The target is acyl-coenzyme A thioesterase THEM4 from Rhodothermales: MAAPTDPEFLNALGRMADMGAKGLKLPPPVFHEMKAEPLDFQRGDANGLGASMKVRFPVLEQWQNPMGHMQGGAIAMAMDNVIGPLSYLAAPPSATTQMNLTYLAPITPEAEHIEIEARVTMLAGRSVVIDAELTLPDGTIAALARATSVIVRPKK

The starting design is a 69-residue minibinder: SIREQQEYLIAIEVAHSKARREARERGLTPEEERRLLRRVAARSFTKNMGDGQVGEFLAFLDDILEEAR

Folding the sequences together gives this model.
Amino acid sequence: MAAPTDPEFLNALGRMADMGAKGLKLPPPVFHEMKAEPLDFQRGDANGLGASMKVRFPVLEQWQNPMGHMQGGAIAMAMDNVIGPLSYLAAPPSATTQMNLTYLAPITPEAEHIEIEARVTMLAGRSVVIDAELTLPDGTIAALARATSVIVRPKK
Amino acid sequence: SIREQQEYLIAIEVAHSKARREARERGLTPEEERRLLRRVAARSFTKNMGDGQVGEFLAFLDDILEEAR
Repeated sequence: MAAPTDPEFLNALGRMADMGAKGLKLPPPVFHEMKAEPLDFQRGDANGLGASMKVRFPVLEQWQNPMGHMQGGAIAMAMDNVIGPLSYLAAPPSATTQMNLTYLAPITPEAEHIEIEARVTMLAGRSVVIDAELTLPDGTIAALARATSVIVRPKK
Repeated sequence: SIREQQEYLIAIEVAHSKARREARERGLTPEEERRLLRRVAARSFTKNMGDGQVGEFLAFLDDILEEAR
């Protein structure tokens, strides 16, 4: 019997996820396409405030522009692949209505990876606010994001 | 519940990433890596989600590990 190797373990993990939530893909398939490595997940208080998720992404060639910088759209996709799962876990079902990104420094292959940490920073009525910070290995903050989601009521 | 299962799955992915990285850095055997994964998962889950469900969580992890055999 092999130790939990990536292929066998990931297949078993995927089957368990499929059994648990028909039609729901959490994390989304693109999370794995970006070779995301989840590093931490913390539950917040009883309402989800303070919940957080930290994910490492390698800087992949396929996501770079012709100058060798990670494309802003790929950065946004990486942010969403941390913010989205956190939002689902931390709050009742919600719909994201806005994501604002600020790009602060270029991301190049020399960084080797990025880390994104997202946190539920505010719950106000039916609104969920999640802030995320993208850091390079040298500590540089290369991007920031704020997403706002609206909690939707369950169907009756 | 479905939400609890999704929390368990995310927690397991976190633990797996940490265990795989350490196992590669230290050259651990497959048996050592399996034990490390379980330890990391238990410690991390208790710290981040409380200890009231840690037994249920570890049973869920054990099922995944058995299926991966």

All structures and binding outcomes here are computed, not measured.

## Step 1: Positions 60, 65 and 69

True or false: the binder's Phe60Arg/Leu65Met/Arg69Tyr variant is predicted to bind less tightly than the starting design. True, by a wide margin, so the start remains the running best.

In the binder's third helix, Leu65 rests on target Phe9 and Phe60 grazes target Met16, while the terminal Arg69 lies against target Met1. The variant cannot be placed reliably, so its contacts are unknown.

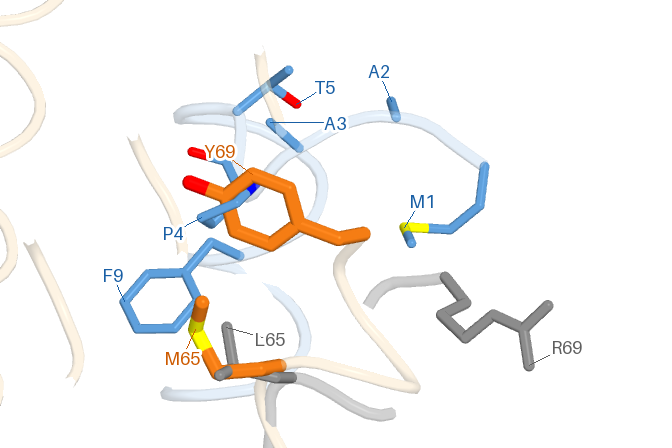
Arg69Tyr and Leu65Met are overlaid on the earlier pose near target Met1, Pro4 and Phe9, with old side chains gray, new ones orange and target residues blue. The close-ups each come from a single predicted structure, whose polar contacts are dashed; some don't hold up in repeat predictions, and the text doesn't count them.

## Step 2: Positions 5, 7 and 64

Would swapping the running best for Gln5Arg/Glu7Lys/Ile64Val improve predicted binding? No, it is a large setback.

Binder Glu7 forms a salt bridge with target Arg43, and binder Ile64 nestles among target Phe9, Ala12, Leu13 and Met16. Lysine may repel the arginine and valine may underfill the nonpolar patch, but no dependable structure confirms either idea.

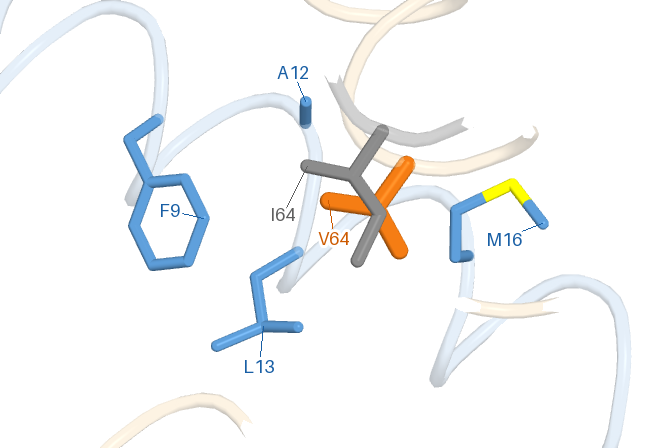
Ile64Val is shown with target Phe9, Ala12, Leu13 and Met16.

## Step 3: Position 11

Consider Ala11Leu. Does it raise, lower or preserve modelled binding? It lowers it.

Alanine, in the binder's first helix, has no lasting contact, whereas leucine reaches target Phe41. Elsewhere, contacts both form and break: binder Asn48, for example, loses its hydrogen bond to target Asp40. The added bulk may shift the interface at a net cost.

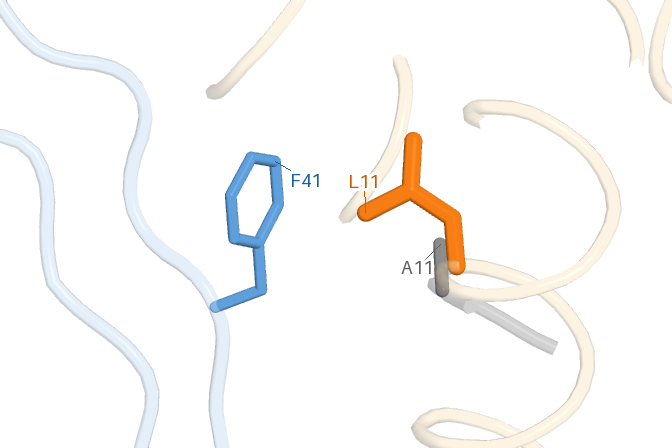
Ala11Leu is shown beside target Phe41.

## Step 4: Positions 5, 31 and 67

What is Gln5Lys/Glu31Leu/Glu67Gln likely to do to binding? It is predicted to diminish it.

Of these binder residues, only Glu67 is well engaged, touching target Ala12 and pairing with target Arg15. Neutral glutamine cannot keep that salt bridge, but with three replacements and an uncertain pose, the cause stays open.

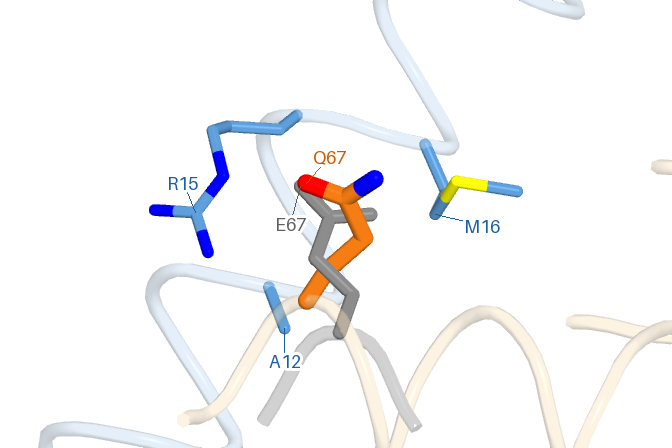
Glu67Gln is shown with target Ala12, Arg15 and Met16.

## Step 5: Positions 5, 11, 13 and 16

Is the effect of Gln5Leu/Ala11Leu/Glu13Tyr/His16Tyr on computed affinity positive, negative or null? Positive, and this variant becomes the running best.

All four sit in the binder's first helix. Glu13 lies against target Leu13 and Pro27; tyrosine keeps both and adds target Leu10, Phe31 and Pro38, a nonpolar cluster that plausibly suits a ring better than a charge. Binder Tyr16 retains histidine's contact with target Phe9 and adds a hydrogen bond to target Asp6. Binder Leu5 settles on target Gly20 and Ala21, where glutamine only brushes the glycine.

Binder Leu11 again meets target Phe41. Since it hurts alone, its companions may offset or alter its effect, though none can be credited individually.

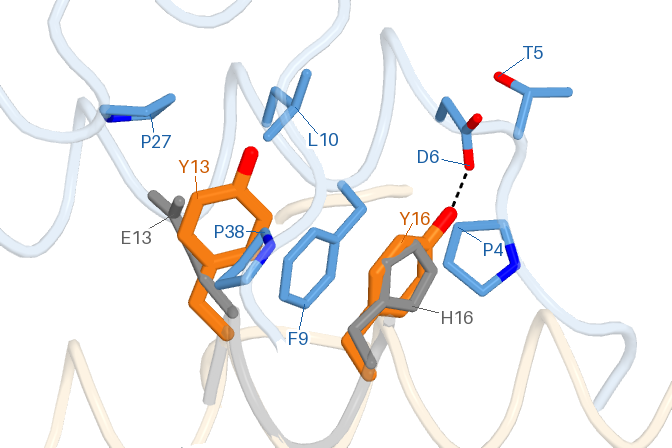
Glu13Tyr and His16Tyr are shown with target Asp6, Phe9, Leu10, Pro27 and Pro38.

## Step 6: Position 7

Does Glu7Gly leave binding intact? No, it impairs predicted binding.

Binder Glu7 touches target Leu89 and pairs with target Arg43. Glycine loses the salt bridge and scarcely reaches the leucine, while binder Ile10 slips off target Phe41. Both the missing side chain and glycine's tendency to loosen helices could contribute.

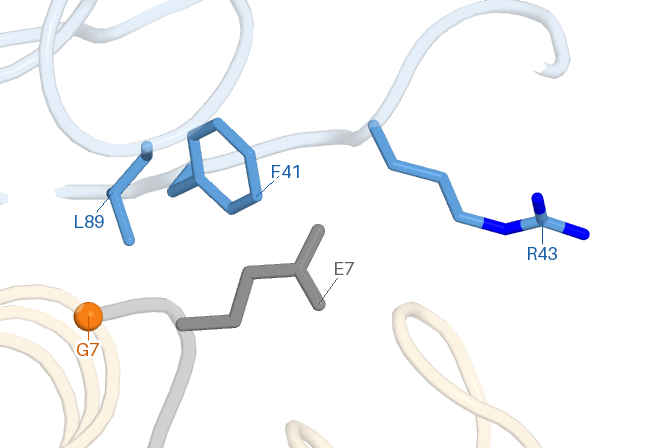
Glu7Gly is shown with target Phe41, Arg43 and Leu89.

## Step 7: Positions 20, 63, 66 and 68

True or false: Arg20Asp/Asp63Asn/Glu66Tyr/Ala68Gly is expected to bind less tightly than the running best. True, far less tightly.

Binder Arg20 forms a salt bridge with target Asp6, so aspartate could turn attraction into repulsion. Glycine also removes the methyl group of binder Ala68, which sits against target Pro4 and Glu8. No trustworthy pose emerges to show which matters.

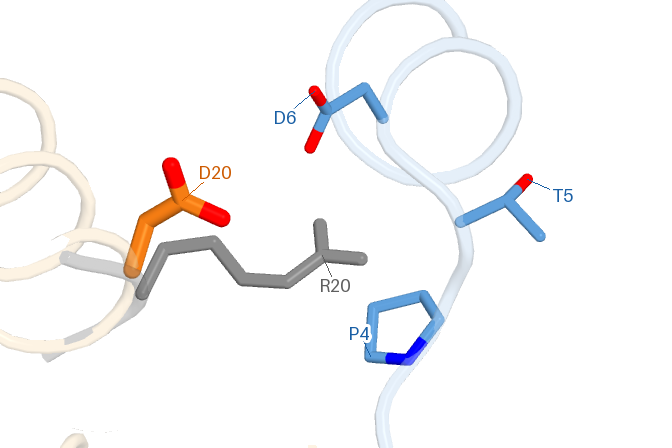
Arg20Asp is overlaid on the earlier pose near target Pro4, Thr5 and Asp6.

## Step 8: Positions 11, 16, 21 and 64

Would adopting Leu11Met/Tyr16Glu/Arg21Tyr/Ile64Pro improve the binder? No, the prediction is a severe setback.

The variant's placement is unresolved, but the old contacts suggest reasons. Glutamate at binder position 16 would face the like charge of target Asp6, and losing binder Arg21 removes a salt bridge to target Glu37. Proline may also distort the binder's third helix where it meets target Phe9.

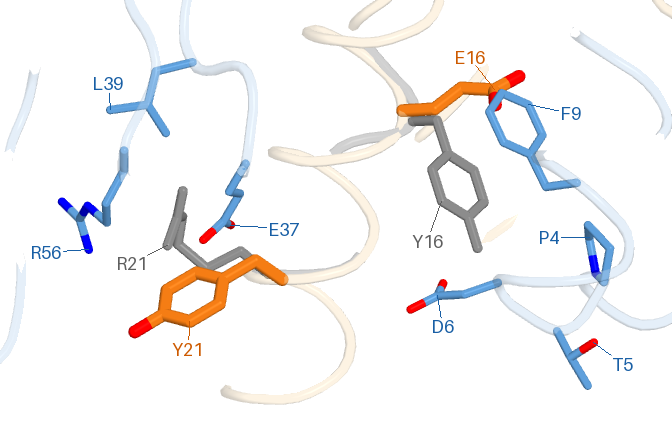
Arg21Tyr and Tyr16Glu are overlaid on the earlier pose near target Asp6, Phe9, Glu37 and Arg56.

## Step 9: Position 3

Consider Arg3Met. Does predicted binding rise, fall or hold? It falls sharply.

Near the start of the binder's first helix, Arg3 hydrogen-bonds to the backbone of target Ala46 and leans on target Leu89. Methionine finds no steady partner. This isolated replacement suggests that a long side chain is not enough here without arginine's hydrogen-bond donors or charge.

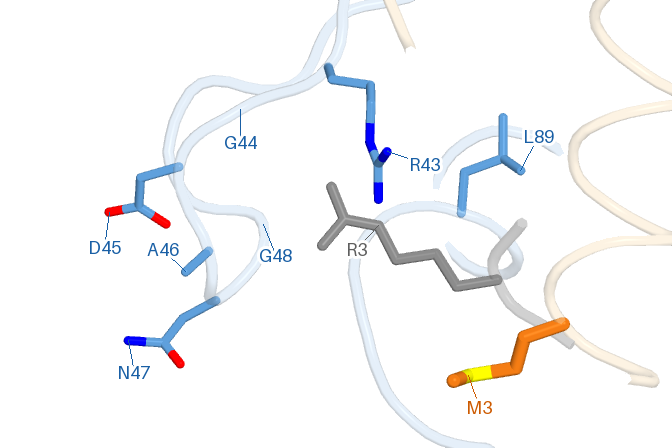
Arg3Met is shown with target Arg43 through Gly48 and Leu89.

## Step 10: Positions 5, 7, 65 and 66

What is Leu5Glu/Glu7Lys/Leu65Pro/Glu66Lys likely to do to binding? It is expected to weaken it greatly.

Binder Leu5 covers target Gly20 and Ala21, binder Glu7 pairs with target Arg43, and binder Leu65 touches target Pro4. A charge on a nonpolar patch, lysine beside arginine and proline in a helix are all plausible liabilities, though the new complex is too uncertain to interpret.

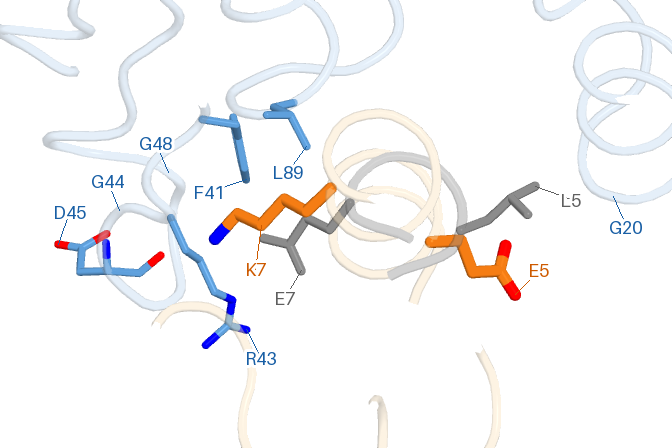
Glu7Lys and Leu5Glu are overlaid on the earlier pose near target Gly20, Phe41, Arg43 and Leu89.

## Step 11: Positions 12, 14, 48 and 49

Is the effect of Ile12Leu/Val14Arg/Asn48Ser/Met49Asp on modelled affinity positive, negative or null? Strongly negative.

Binder Ile12 and Val14 contact target Phe9 and Asp40 respectively, while binder Asn48 and Met49 hold target Arg43. Although the new charges look complementary to the target, no convincing pose results. Perhaps the close fit of the original side chains matters more.

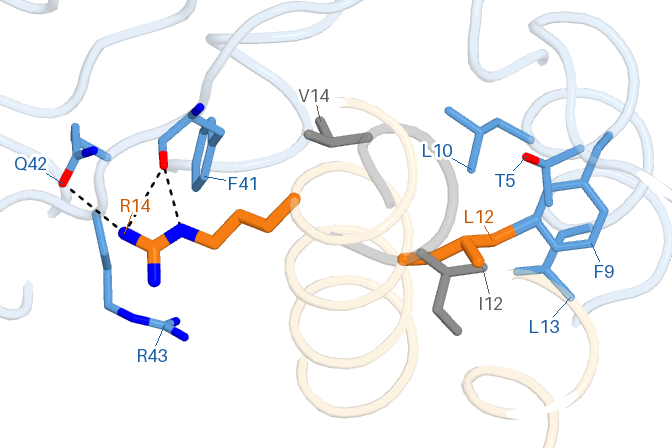
Val14Arg and Ile12Leu are shown with target Phe9, Leu13, Phe41 and Arg43.

## Step 12: Positions 11, 49 and 65

Does Leu11Gln/Met49Gly/Leu65His leave binding intact? No, computed binding suffers badly.

The original binder residues lie against target Phe41, Arg43 and Pro4, in that order. Each nonpolar side chain becomes polar or disappears, which probably costs packing, although the new contacts cannot be established.

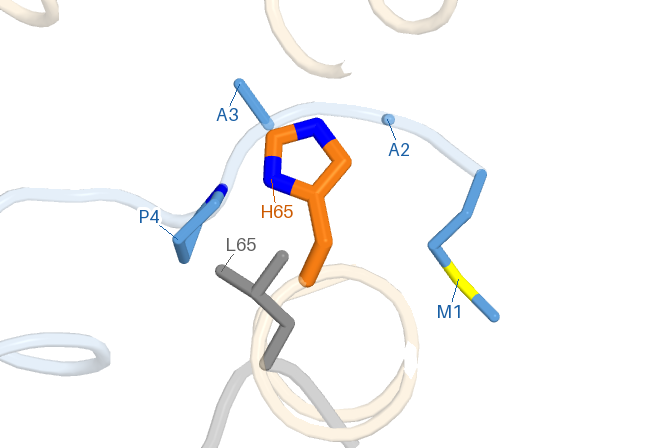
Leu65His is overlaid on the earlier pose near target Met1 through Pro4.

## Step 13: Positions 30, 34 and 65

True or false: Pro30Ser/Arg34Val/Leu65Gln is predicted to bind less tightly than the running best. True, and the drop is large.

These binder positions touch target Ala2, Met1 and Pro4 respectively. The replacements might release the target's N-terminal segment or unsettle the binder's own helices; without a reliable structure, the two cannot be told apart.

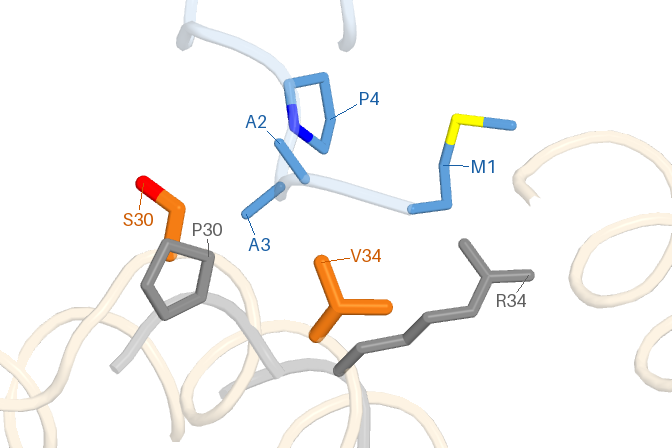
Arg34Val and Pro30Ser are overlaid on the earlier pose near target Met1 through Pro4.

## Step 14: Position 49

Would swapping the running best for its Met49Phe variant improve predicted binding? Yes, and Phe49 is carried forward.

Both side chains reach from the binder's second helix to target Arg43. An aromatic face can sit favorably against arginine, which may explain the gain. Elsewhere, binder Lys18 gains a hydrogen bond to the backbone of target Leu39, while some contacts with target Met1 and Pro4 disappear.

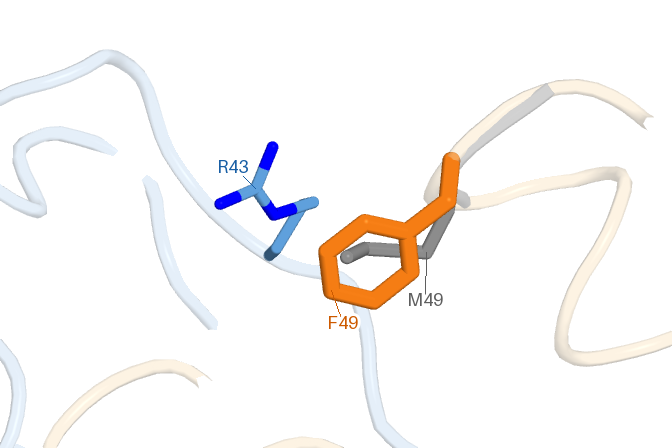
Met49Phe is shown beside target Arg43.

## Step 15: Positions 17, 47 and 67

Consider Ser17Thr/Lys47Arg/Glu67Asn. Does it raise, lower or preserve modelled binding? It roughly preserves it, and the running best stands.

Binder position 67 loses its salt bridge to target Arg15 but keeps a backbone hydrogen bond. Binder Arg47 gains a salt bridge to target Asp40, and binder position 17 shifts from target Pro38 to Glu37. These changes may cancel, or each may matter little.

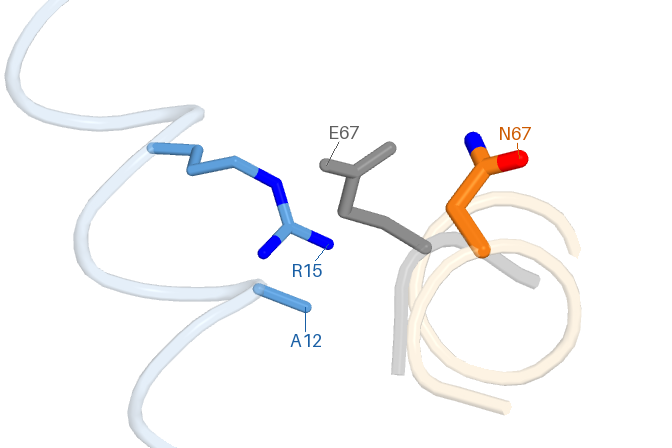
Glu67Asn is shown with target Ala12 and Arg15.

## Step 16: Positions 13, 18 and 20

What is Tyr13Met/Lys18Leu/Arg20Val likely to do to binding? The prediction is a steep decline.

The binder gives up the ring lying among target Leu10, Pro27, Phe31 and Pro38, the lysine bonded to the backbone of target Leu39, and the arginine paired with target Asp6. Any of these losses could contribute, and the variant finds no well-defined position.

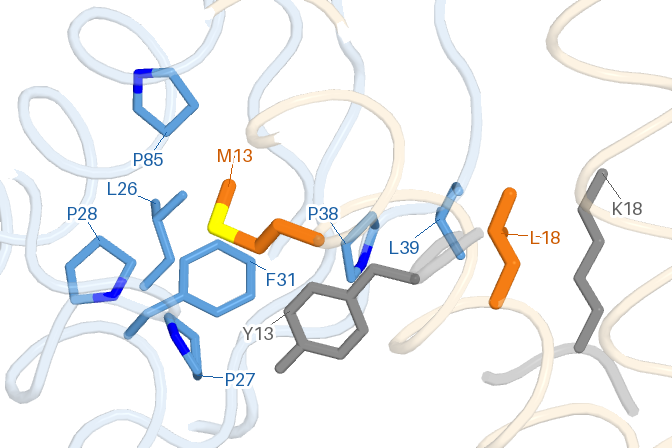
Tyr13Met and Lys18Leu are shown with target Pro27, Phe31, Pro38 and Leu39.

## Step 17: Positions 7, 9 and 18

Is the effect of Glu7Gln/Leu9Tyr/Lys18Ile on computed affinity positive, negative or null? Positive, and all three replacements join the running best.

Binder Gln7 trades the salt bridge with target Arg43 for hydrogen bonds to that residue and the backbone of target Leu89, so a negative charge appears unnecessary here. Binder Glu4 now pairs with the arginine instead.

Where binder Leu9 touches target Leu13, Ala17 and Leu26, tyrosine lies along target Met16, Ala17 and Ala21 and hydrogen-bonds to the methionine's backbone. Binder Ile18 loses lysine's bond to target Leu39. The gain belongs to the three together.

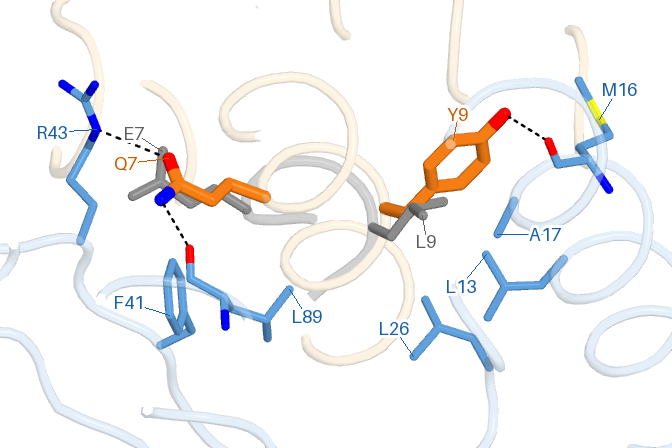
Leu9Tyr and Glu7Gln are shown with target Met16, Ala17, Phe41, Arg43 and Leu89.

## Step 18: Positions 10, 17 and 67

Does Ile10Met/Ser17Val/Glu67Ala leave binding intact? Yes, predicted binding is essentially untouched, and the replacements are not kept.

Binder Met10 retains isoleucine's contacts with target Phe41, Met53 and Leu89 and adds target Pro38. Binder Val17 lacks serine's hydrogen bond but rests on target Glu37 and Pro38. Binder Ala67 gives up the salt bridge to target Arg15, which again seems dispensable.

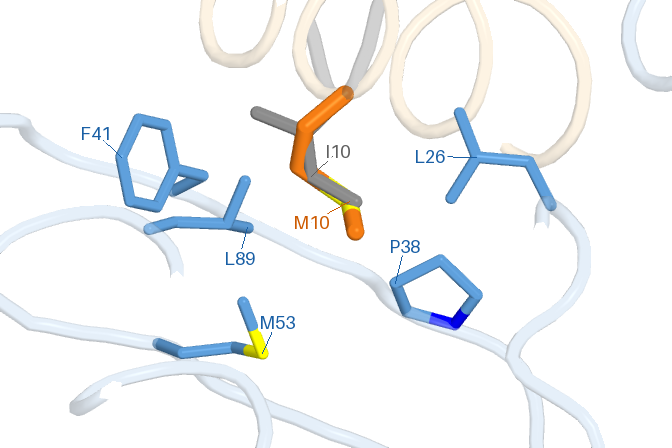
Ile10Met is shown with target Pro38, Phe41, Met53 and Leu89.

## What the predictions favor

The overall best design comes from step 17 and is predicted to bind far better than the start, with a confidently modelled interface. It carries Gln5Leu/Glu7Gln/Leu9Tyr/Ala11Leu/Glu13Tyr/His16Tyr/Lys18Ile/Met49Phe.

Its sequence is: SIRELQQYYILIYVAYSIARREARERGLTPEEERRLLRRVAARSFTKNFGDGQVGEFLAFLDDILEEAR

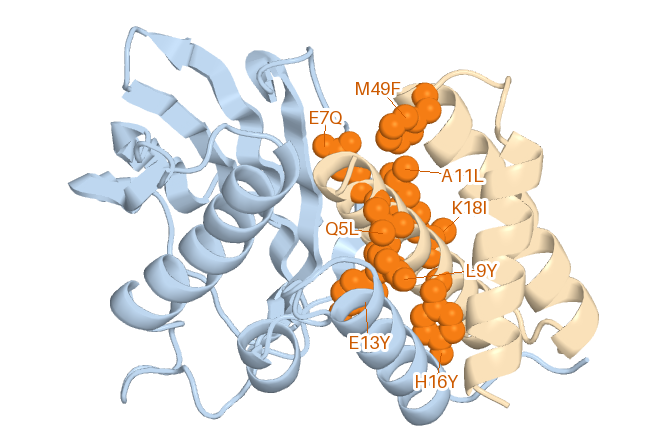
The whole final complex is shown with the target pale blue, the binder pale orange and side chains that differ from the start as orange spheres.

The binder's first helix carries most of the interface. The predictions favor tyrosines at binder positions 9, 13 and 16, where rings cover nonpolar surface and, at 9 and 16, add hydrogen bonds. Nonpolar side chains also suit binder positions 5 and 10. These preferences all come from grouped replacements.

Single replacements give firmer support for binder Arg3, which bonds to the target's backbone, and binder Phe49, which lies against target Arg43. Binder position 7 appears to need a polar partner for that same arginine, either glutamine or glutamate. Binder Arg20 opposite target Asp6, and binder Ile64 and Leu65 around target Phe9, seem worth keeping, although none is tested alone. Binder positions 17 and 67 look more forgiving.

The predictions argue against placing like charges opposite target Asp6 or Arg43, putting glycine or proline into the contacting helices, and adding bulk merely because it makes a new contact.